Mutations in a minibinder modelled against a Planctomycetota anti-sigma factor antagonist

An arginine in a loop is the most distinctive residue of this site on the anti-sigma factor antagonist from Planctomycetota, a largely helical surface of nonpolar and basic side chains. The binder was an 82-residue miniprotein. All structures and changes in binding described here were computed, and none was measured.

Target sequence: MSGIAGKGPLKAIRWIEHVAVVDVAGDIDLNTSPEFQQGLLRVLDLRPGKLVVNLSGVMYMDSSGVASLVKMLSRARRTGAAMCLASMTDRVRDIFEITRLDRVFDIYPTEQEALASA

Starting binder sequence: MKKKKKKLKKIIKFLIELFSFLINEDGDIFSALAERFEEIFADSDDSEKFAKEFKKIYKKSDKRQFKKLRKLLKSYLKELKQ

Structure prediction before any mutation:
């Protein structure tokens, strides 16, 4: 449903077969993470087989943004959807590596690689 | 030593904030997160004892696990600041 995209950090929702690809941009912090989380939740409510979160437009993410992704991973696992993160900027990727969260999420350098994954 | 300690303080501060946002989460996601974070501390000679305390909490507790680990992280951060 087109009402999800264009509000806050979720800029577009693209469907490729059963895969929902969400384009995210801007800083994900305490001010924007509620809309970020709510938007992703609404996408998961549409029951995709896989959710790909494209983070190419995200230059900064703090602990509130990371928590939102953790909550969405938990929700996806409970509903049987796969969830991938794609195209992280170096700054965001460093946060995940330092905290070892890169071992909790399925992370791909590009959207194409995330789409090709099982 | 001083550079390594400064990096560890930043990681601990980030985890304290993260756990505050996750205080009401439970189940398998808690276990997966806690195990990864314990590995951060187990890789350092200076934090080996803390890693054991960290592991003890997440293996035994199924209630208020994020709250208990956050409290431990706050205590360790205070110790590192001296």
């Amino acid at each position: 449903m087109s009402g999800i995209a264009g509000k806050g950090p979720l800029k577009a929702i693209r469907w490729i077969e059963h895969v929902a690809v969400v384009d995210v941009a801007g800083d994900i912090d305490l001010n924007t993470s509620p809309e970020f989380q709510q938007g992703l939740l609404r996408v998961l409510d549409l029951r995709p087989g896989k959710l790909v979160v494209n983070l190419s437009g995200v230059m900064y993410m703090d602990s509130s943004g990371v928590a939102s992704l953790v909550k969405m991973l938990s929700r996806a696992r409970r509903t049987g959807a796969a969830m991938c993160l794609a195209s992280m900027t170096d700054r965001v990727r460093d946060i995940f590596e330092i905290t070892r969260l890169d071992r909790v999420f399925d992370i791909y350098p590009t959207e194409q690689e995330a789409l090709a994954s099982a | 030593m001083k550079k390594k300690k400064k990096k560890l303080k930043k990681i601990i501060k980030f985890l304290i904030e993260l756990f505050s946002f996750l205080i009401n989460e439970d189940g398998d996601i808690f276990s997966a997160l806690a195990e990864r974070f314990e590995e951060i501390f187990a890789d350092s000679d200076d934090s080996e004892k803390f890693a054991k305390e960290f592991k003890k909490i997440y293996k035994k507790s199924d209630k208020r696990q994020f709250k208990k680990l956050r409290k431990l992280l706050k205590s360790y951060l205070k110790e590192l600041k001296q």

The starting design, which served as the initial lead, faced the target with its first two helices. Below, mutated residues belong to the binder, and the residues they touch belong to the target.

The first candidate carried F14T, L18W and I29L. Phe14 had rested against Asp62, Ser63, Val66, Ile95 and Thr99, Leu18 against Val66 and Ala67, and Ile29 against Val70, Leu73 and Ser74. The set was predicted to destabilize the complex severely. No reliable binding mode emerged, so lost bulk at position 14 and crowding at 18 remained only possible causes.

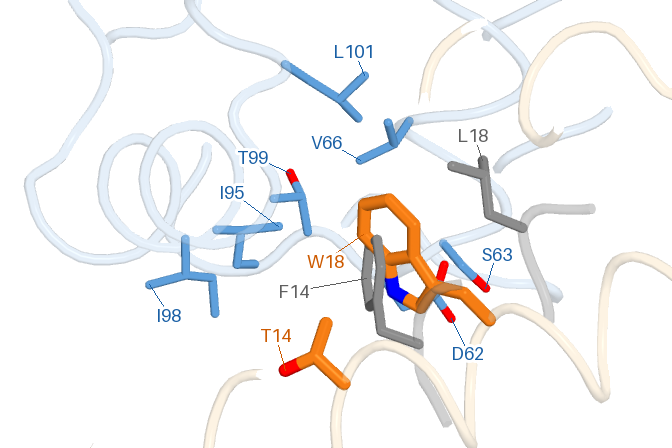
L18W and F14T near target Ser63, Val66, Ile95 and Thr99, with old side chains gray, new ones orange and target residues blue. Dashes in these pictures mark polar contacts in a single prediction; the discussion ignores those that don't recur across predictions.

D28N, I29V and A32L altered the second helix, where Asp28 had no lasting partner, Ile29 lay on Val70, Leu73 and Ser74, and Ala32 grazed Val104. Performance in silico was essentially unchanged, and the lead stayed. Leu32 reached Leu73, Ser74 and Arg77 while Val29 drew back, so gain and loss may have cancelled.

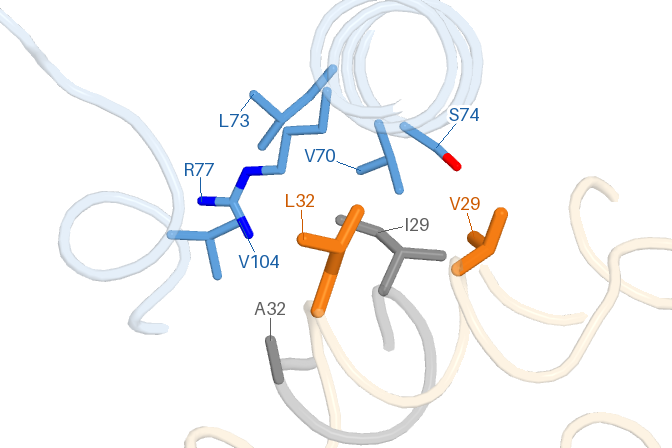
A32L and I29V with target Val70, Leu73, Ser74, Arg77 and Val104.

Next came E17S, F21T and I40Q. Glu17 had hydrogen-bonded to Ser63, and Ile40 had covered Thr99 and Arg100. Phe21 had lain across Leu30, Ser63, Ser64 and Ala67, with a backbone hydrogen bond to Lys71. This candidate underperformed badly in silico. Thr21 kept only Ala67, and Ser17 and Gln40 made glancing contacts, suggesting that too much buried surface had been lost.

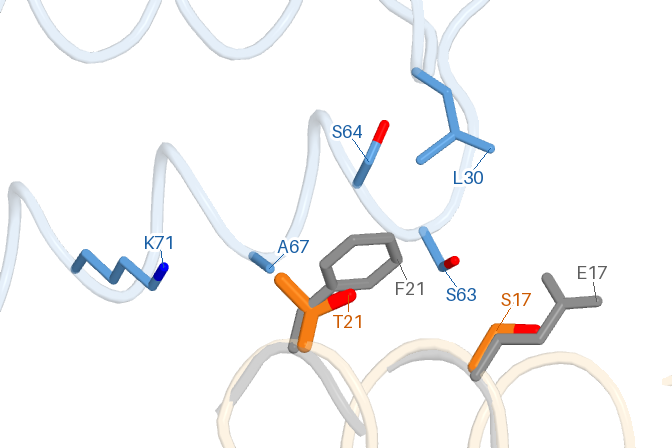
F21T and E17S with target Leu30, Ser63, Ser64, Ala67 and Lys71.

E17K, R36E and E39K each reversed a charge. Glu17 had bonded to Ser63, Arg36 had leaned on Arg103 and Val104, and Glu39 had skimmed Arg100 and Arg103. Together they were predicted to stabilize the complex, and all were carried forward in the new lead. Glu36 kept the old packing and added a salt bridge and backbone hydrogen bond to Arg100, which lost its bridge to binder Asp43. An acid among target arginines was the likeliest benefit, since Lys17 only brushed Ser63 and Lys39 put a like charge against Arg100.

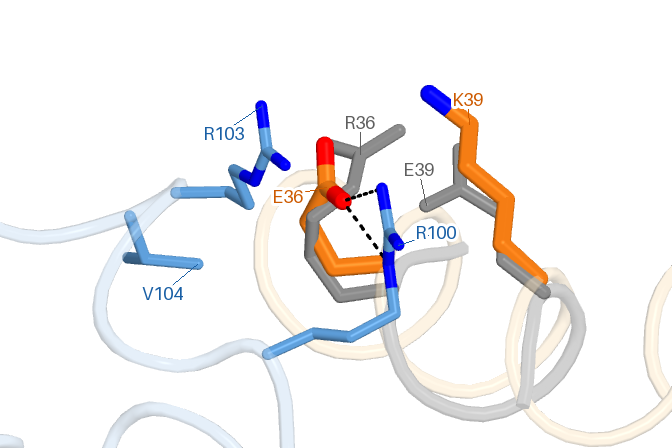
R36E and E39K with target Arg100, Arg103 and Val104.

D26Q, I29V and L33V followed. Asp26, in a loop, had made a backbone hydrogen bond to Arg78, Ile29 had touched Leu73 and Ser74, and Leu33 had met Val70 and Val104. The candidate outperformed the current lead in silico and replaced it, with all three mutations retained. Gln26 had no steady partner, but Val29 added Arg77, Val33 added Leu101, and binder Phe30 gained Lys71. Shorter side chains may have let the second helix settle closer.

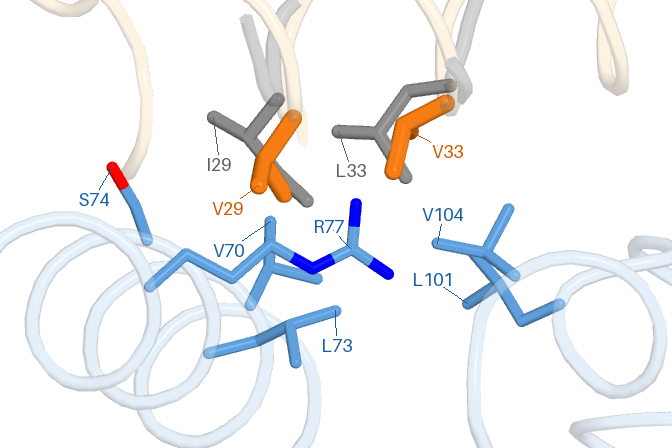
I29V and L33V with target Val70, Leu73, Ser74, Arg77, Leu101 and Val104.

In the candidate with L18V, D28N and I40V, Leu18 had contacted Ser63, Val66 and Ala67, Asp28 nothing consistently, and Ile40 Thr99 and Arg100. A large destabilization of the complex was predicted. Both valines kept those partners and Asn28 gained hydrogen bonds to Ser74, so the contacts did not explain the decline.

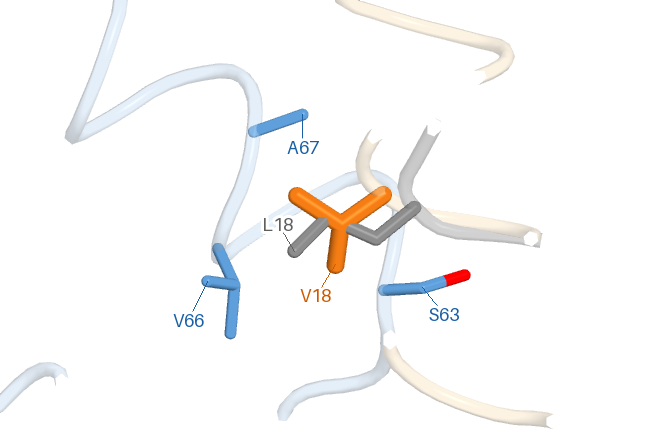
L18V with target Ser63, Val66 and Ala67.

K17N, E36D and I40D replaced a lysine that brushed Ser63, the glutamate paired with Arg100, and the isoleucine over Thr99 and Arg100. In silico, the candidate underperformed by a wide margin. Asn17 remained peripheral, the salt bridge vanished, and both aspartates only grazed the arginines. Negative charge apparently did little without sufficient reach.

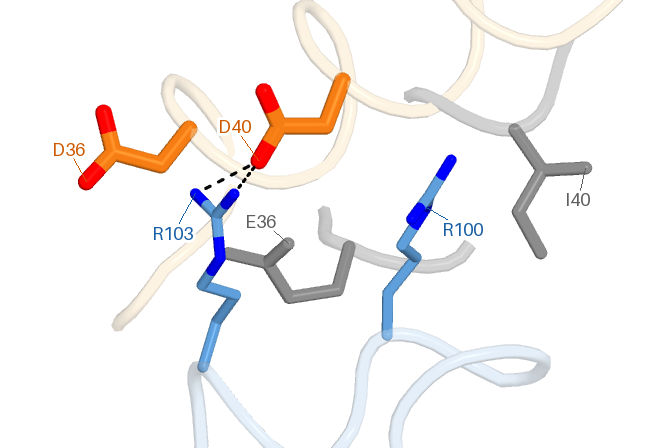
E36D and I40D near target Arg100 and Arg103, with the old binder laid onto the new pose.

F14V and F21Y changed the phenylalanines on the Val66–Ile95 and Leu30–Ala67 patches, and A32V enlarged a residue that skimmed Val104. They were predicted to destabilize the complex strongly. Val14 gained Ile98 but lost Asp62, Ser63 and Val66, while Tyr21 kept its packing without the bond to Lys71. Val32 took over Leu73 and Ser74 from binder Val29. An underfilled site at position 14 plausibly contributed.

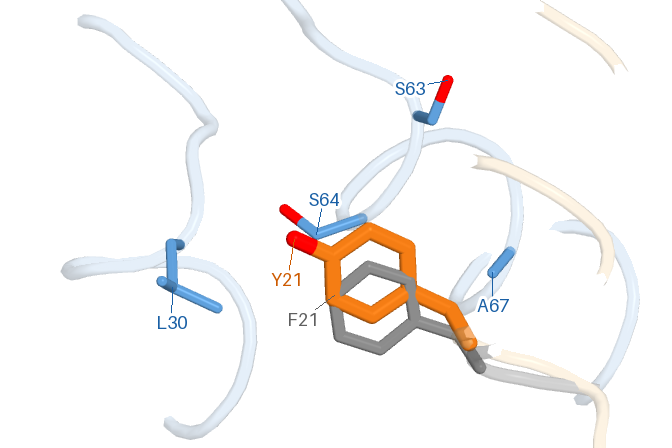
F21Y with target Leu30, Ser63, Ser64 and Ala67.

F14Y, L22F and E36Y were then combined. Phe14 had spanned Val66 and Ile95, Leu22 had rested on Ala67 and Lys71, and Glu36 had paired with Arg100. The candidate fell far below the current lead in silico. It had no dependable pose, perhaps because the larger side chains did not fit.

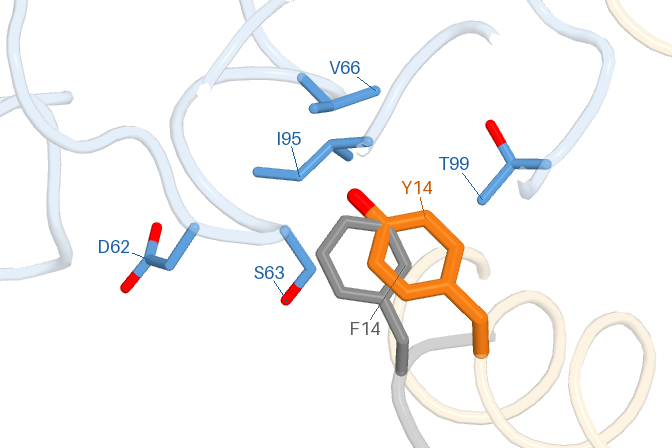
F14Y with target Asp62, Ser63, Val66, Ile95 and Thr99.

L18V, F21Q and F30I affected the leucine on Ser63, Val66 and Ala67, the ring on the Leu30–Ala67 patch, and a ring on Val70, Lys71 and Ser74. The prediction was a destabilized complex. Gln21 hydrogen-bonded to Ser64 and kept the Lys71 bond but lost Leu30 and Ser63. Val18 lost Ala67, and Ile30 only grazed Val70. The new polar contact seemingly could not repay the lost packing.

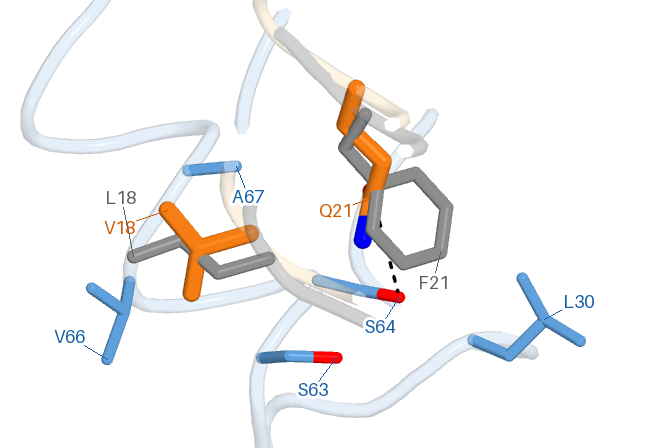
F21Q and L18V with target Leu30, Ser63, Ser64, Val66 and Ala67.

Another candidate bore E25Y, V29G and E36R. Glu25 had lain against Lys71, Val29 against Leu73, Ser74 and Arg77, and Glu36 against Arg103 and Val104 while bridging to Arg100. It underperformed heavily in silico. Tyr25 hydrogen-bonded to the Lys71 backbone, but Gly29 gave up nearly all packing and Arg36 came close to Arg77. Repulsion and a vacated nonpolar patch were both plausible causes.

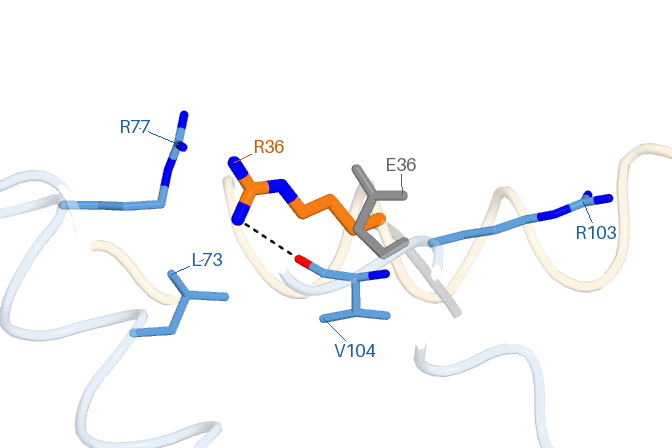
E36R near target Leu73, Arg77, Arg103 and Val104, with the old binder laid onto the new pose.

F14N, E25R and V29S replaced the ring on Val66 and Ile95, the acid beside Lys71, and the valine on Leu73, Ser74 and Arg77. The complex was predicted to be greatly destabilized, and the binder could not be placed with confidence. Small polar groups probably suited the nonpolar patches poorly, and Arg25 may have repelled Lys71.

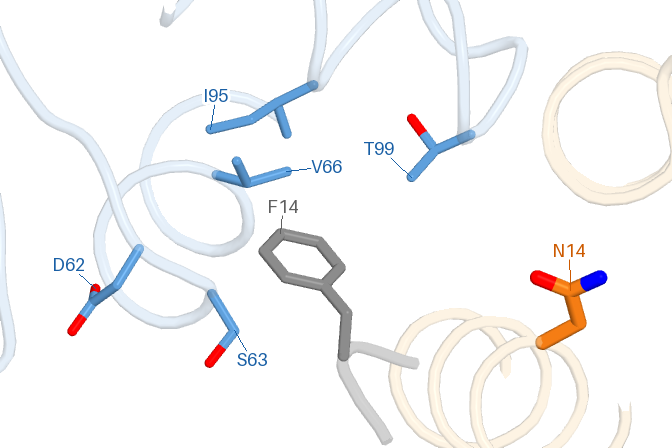
F14N near target Ser63, Val66, Ile95 and Thr99, with the variant laid onto the earlier design's pose.

K17R, V29I and F30Y were made where Lys17 had skimmed Ser63, Val29 had met Leu73, Ser74 and Arg77, and Phe30 had covered Val70, Lys71 and Ser74. The candidate roughly matched the current lead in silico and was not adopted. Arg17 and Ile29 kept the same partners and Tyr30 lost only Lys71, so similar chemistry apparently sufficed.

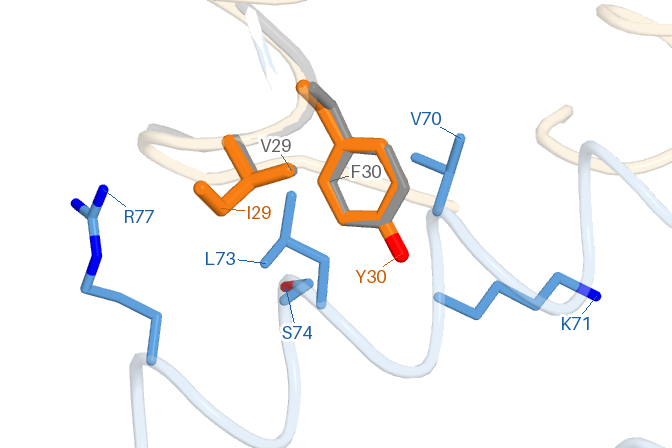
V29I and F30Y with target Val70, Lys71, Leu73, Ser74 and Arg77.

F14Y returned with K17L and E25S, at positions that had touched the Val66–Ile95 patch, Ser63 and Lys71, respectively. Pronounced destabilization was predicted, with no trustworthy pose. Both Tyr14 candidates behaved this way despite different accompanying mutations, suggesting that the site had little room for a hydroxyl.

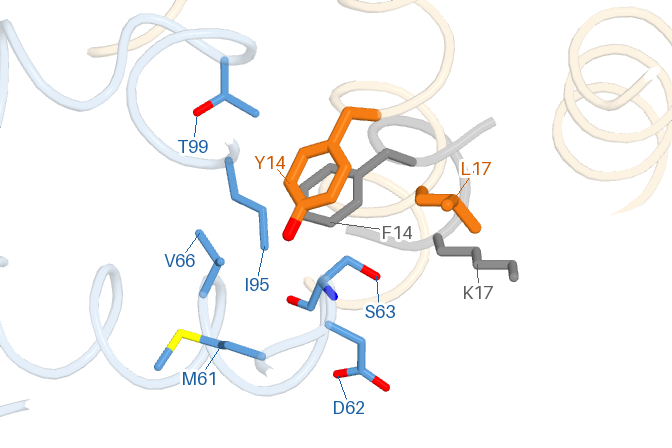
F14Y and K17L with target Met61, Asp62, Ser63, Val66, Ile95 and Thr99.

I11F, F21H and E36Q exchanged an isoleucine that grazed Ile98, the ring on the Leu30–Ala67 patch, and the acid paired with Arg100. Predicted stability hardly moved, and the lead stood. Phe11 reached Thr99, His21 kept every partner except Leu30, and Gln36 hydrogen-bonded to Arg100. A flat ring and an amide of glutamate's length seemed adequate substitutes, although Phe11 may have offset small losses.

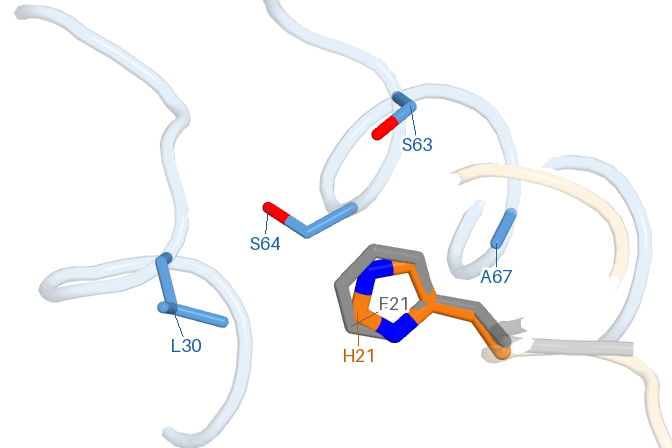
F21H with target Leu30, Ser63, Ser64 and Ala67.

V29I, V33L and E36R restored starting residues. Val29 had touched Leu73, Ser74 and Arg77, Val33 had touched Val70, Leu101 and Val104, and Glu36 had bridged to Arg100. The candidate underperformed sharply in silico. Leu33 kept the same partners and Ile29 lost Arg77, while Arg36 sat against Arg103. Because Ile29 had been tolerated earlier, repulsion at position 36 was the likelier cause, possibly with crowding at 33.

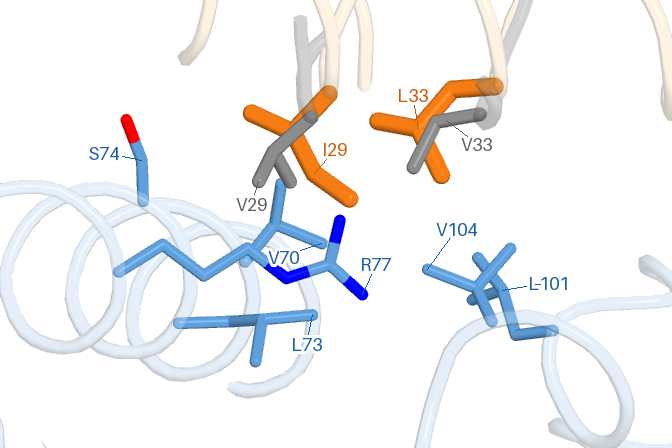
V29I and V33L with target Val70, Leu73, Ser74, Arg77, Leu101 and Val104.

V29Y, V33L and E36Y altered those same positions, which had held Leu73, Val70 and Arg100, respectively, among other partners. This combination was predicted to destabilize the complex markedly. The binder shifted: Tyr29 hydrogen-bonded to Ser74, Leu33 moved to Thr99 and Arg100, and Tyr36 lay on Arg100 without a salt bridge. Binder Phe14 lost Val66, so the added bulk may have disturbed both helices.

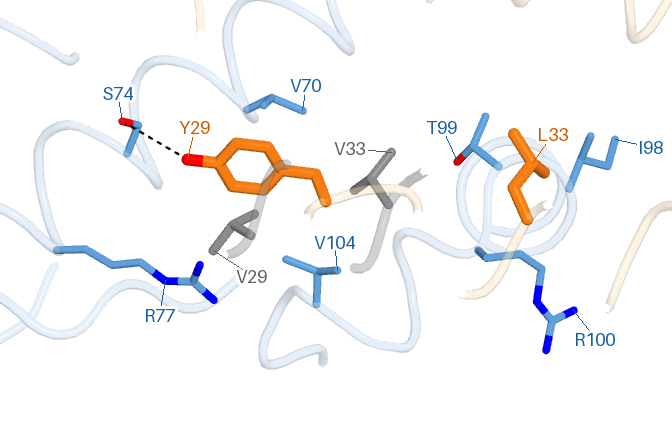
V29Y and V33L near target Val70, Ser74, Thr99, Arg100 and Val104, with the old binder laid onto the new pose.

F21I, E36L and K39M replaced the ring on the Leu30–Ala67 patch and the acid and base that both met Arg100. In silico, the result substantially underperformed the current lead. Ile21 lost Leu30 and the Lys71 bond, Leu36 turned to Leu101 and Val104, and Met39 met Arg103. Removing the like charge at position 39 apparently could not compensate for the lost polar contacts.

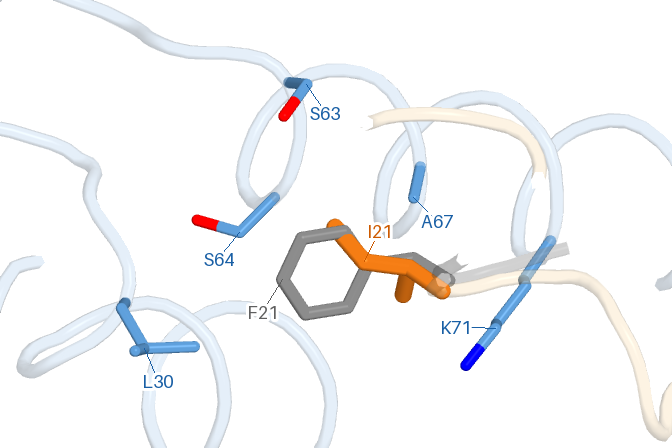
F21I with target Leu30, Ser63, Ser64, Ala67 and Lys71.

The best design overall carried E17K, D26Q, I29V, L33V, R36E and E39K. It far outperformed the starting design in silico, with a confidently modelled interface.

Final binder sequence: MKKKKKKLKKIIKFLIKLFSFLINEQGDVFSAVAEEFEKIFADSDDSEKFAKEFKKIYKKSDKRQFKKLRKLLKSYLKELKQ

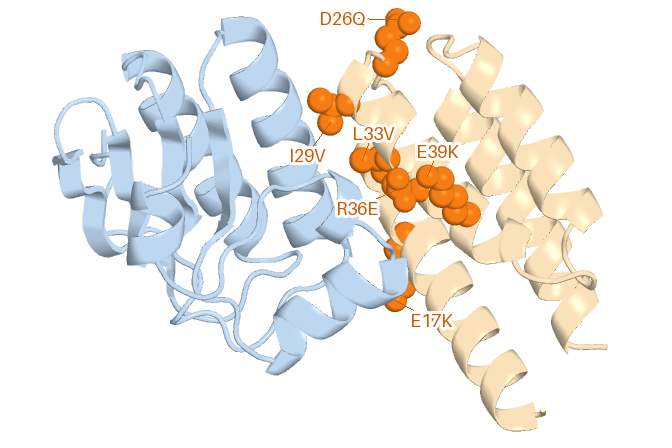
The final complex, with the target pale blue, the binder pale orange and side chains that differ from the start as orange spheres.

No mutation was tested alone, so the preferences at individual positions remained inferences. On the binder's first helix, the predictions favored phenylalanine at 14 over target Val66, Ile95 and Thr99, and leucine at 18 over Val66 and Ala67. Position 21 did best with a flat ring, phenylalanine or histidine, that covered Ser63, Ser64 and Ala67 and preserved the bond to Lys71. Binder Leu22 and Glu25 also met Lys71.

On the second helix, the predictions favored valine or isoleucine at 29 against target Leu73 and Ser74, an aromatic ring at 30, and valine at 33 against Val70, Leu101 and Val104. Binder Phe37, never varied, covered Thr99 and Leu101. Target Arg100 was best served by isoleucine at 40 and a polar partner with enough reach at 36, either glutamate or glutamine. The predictions argued against any of the tested replacements at 14, 18 or 40, against threonine or isoleucine at 21, against very small or bulky residues at 29, and against arginine, aspartate, leucine or tyrosine at 36.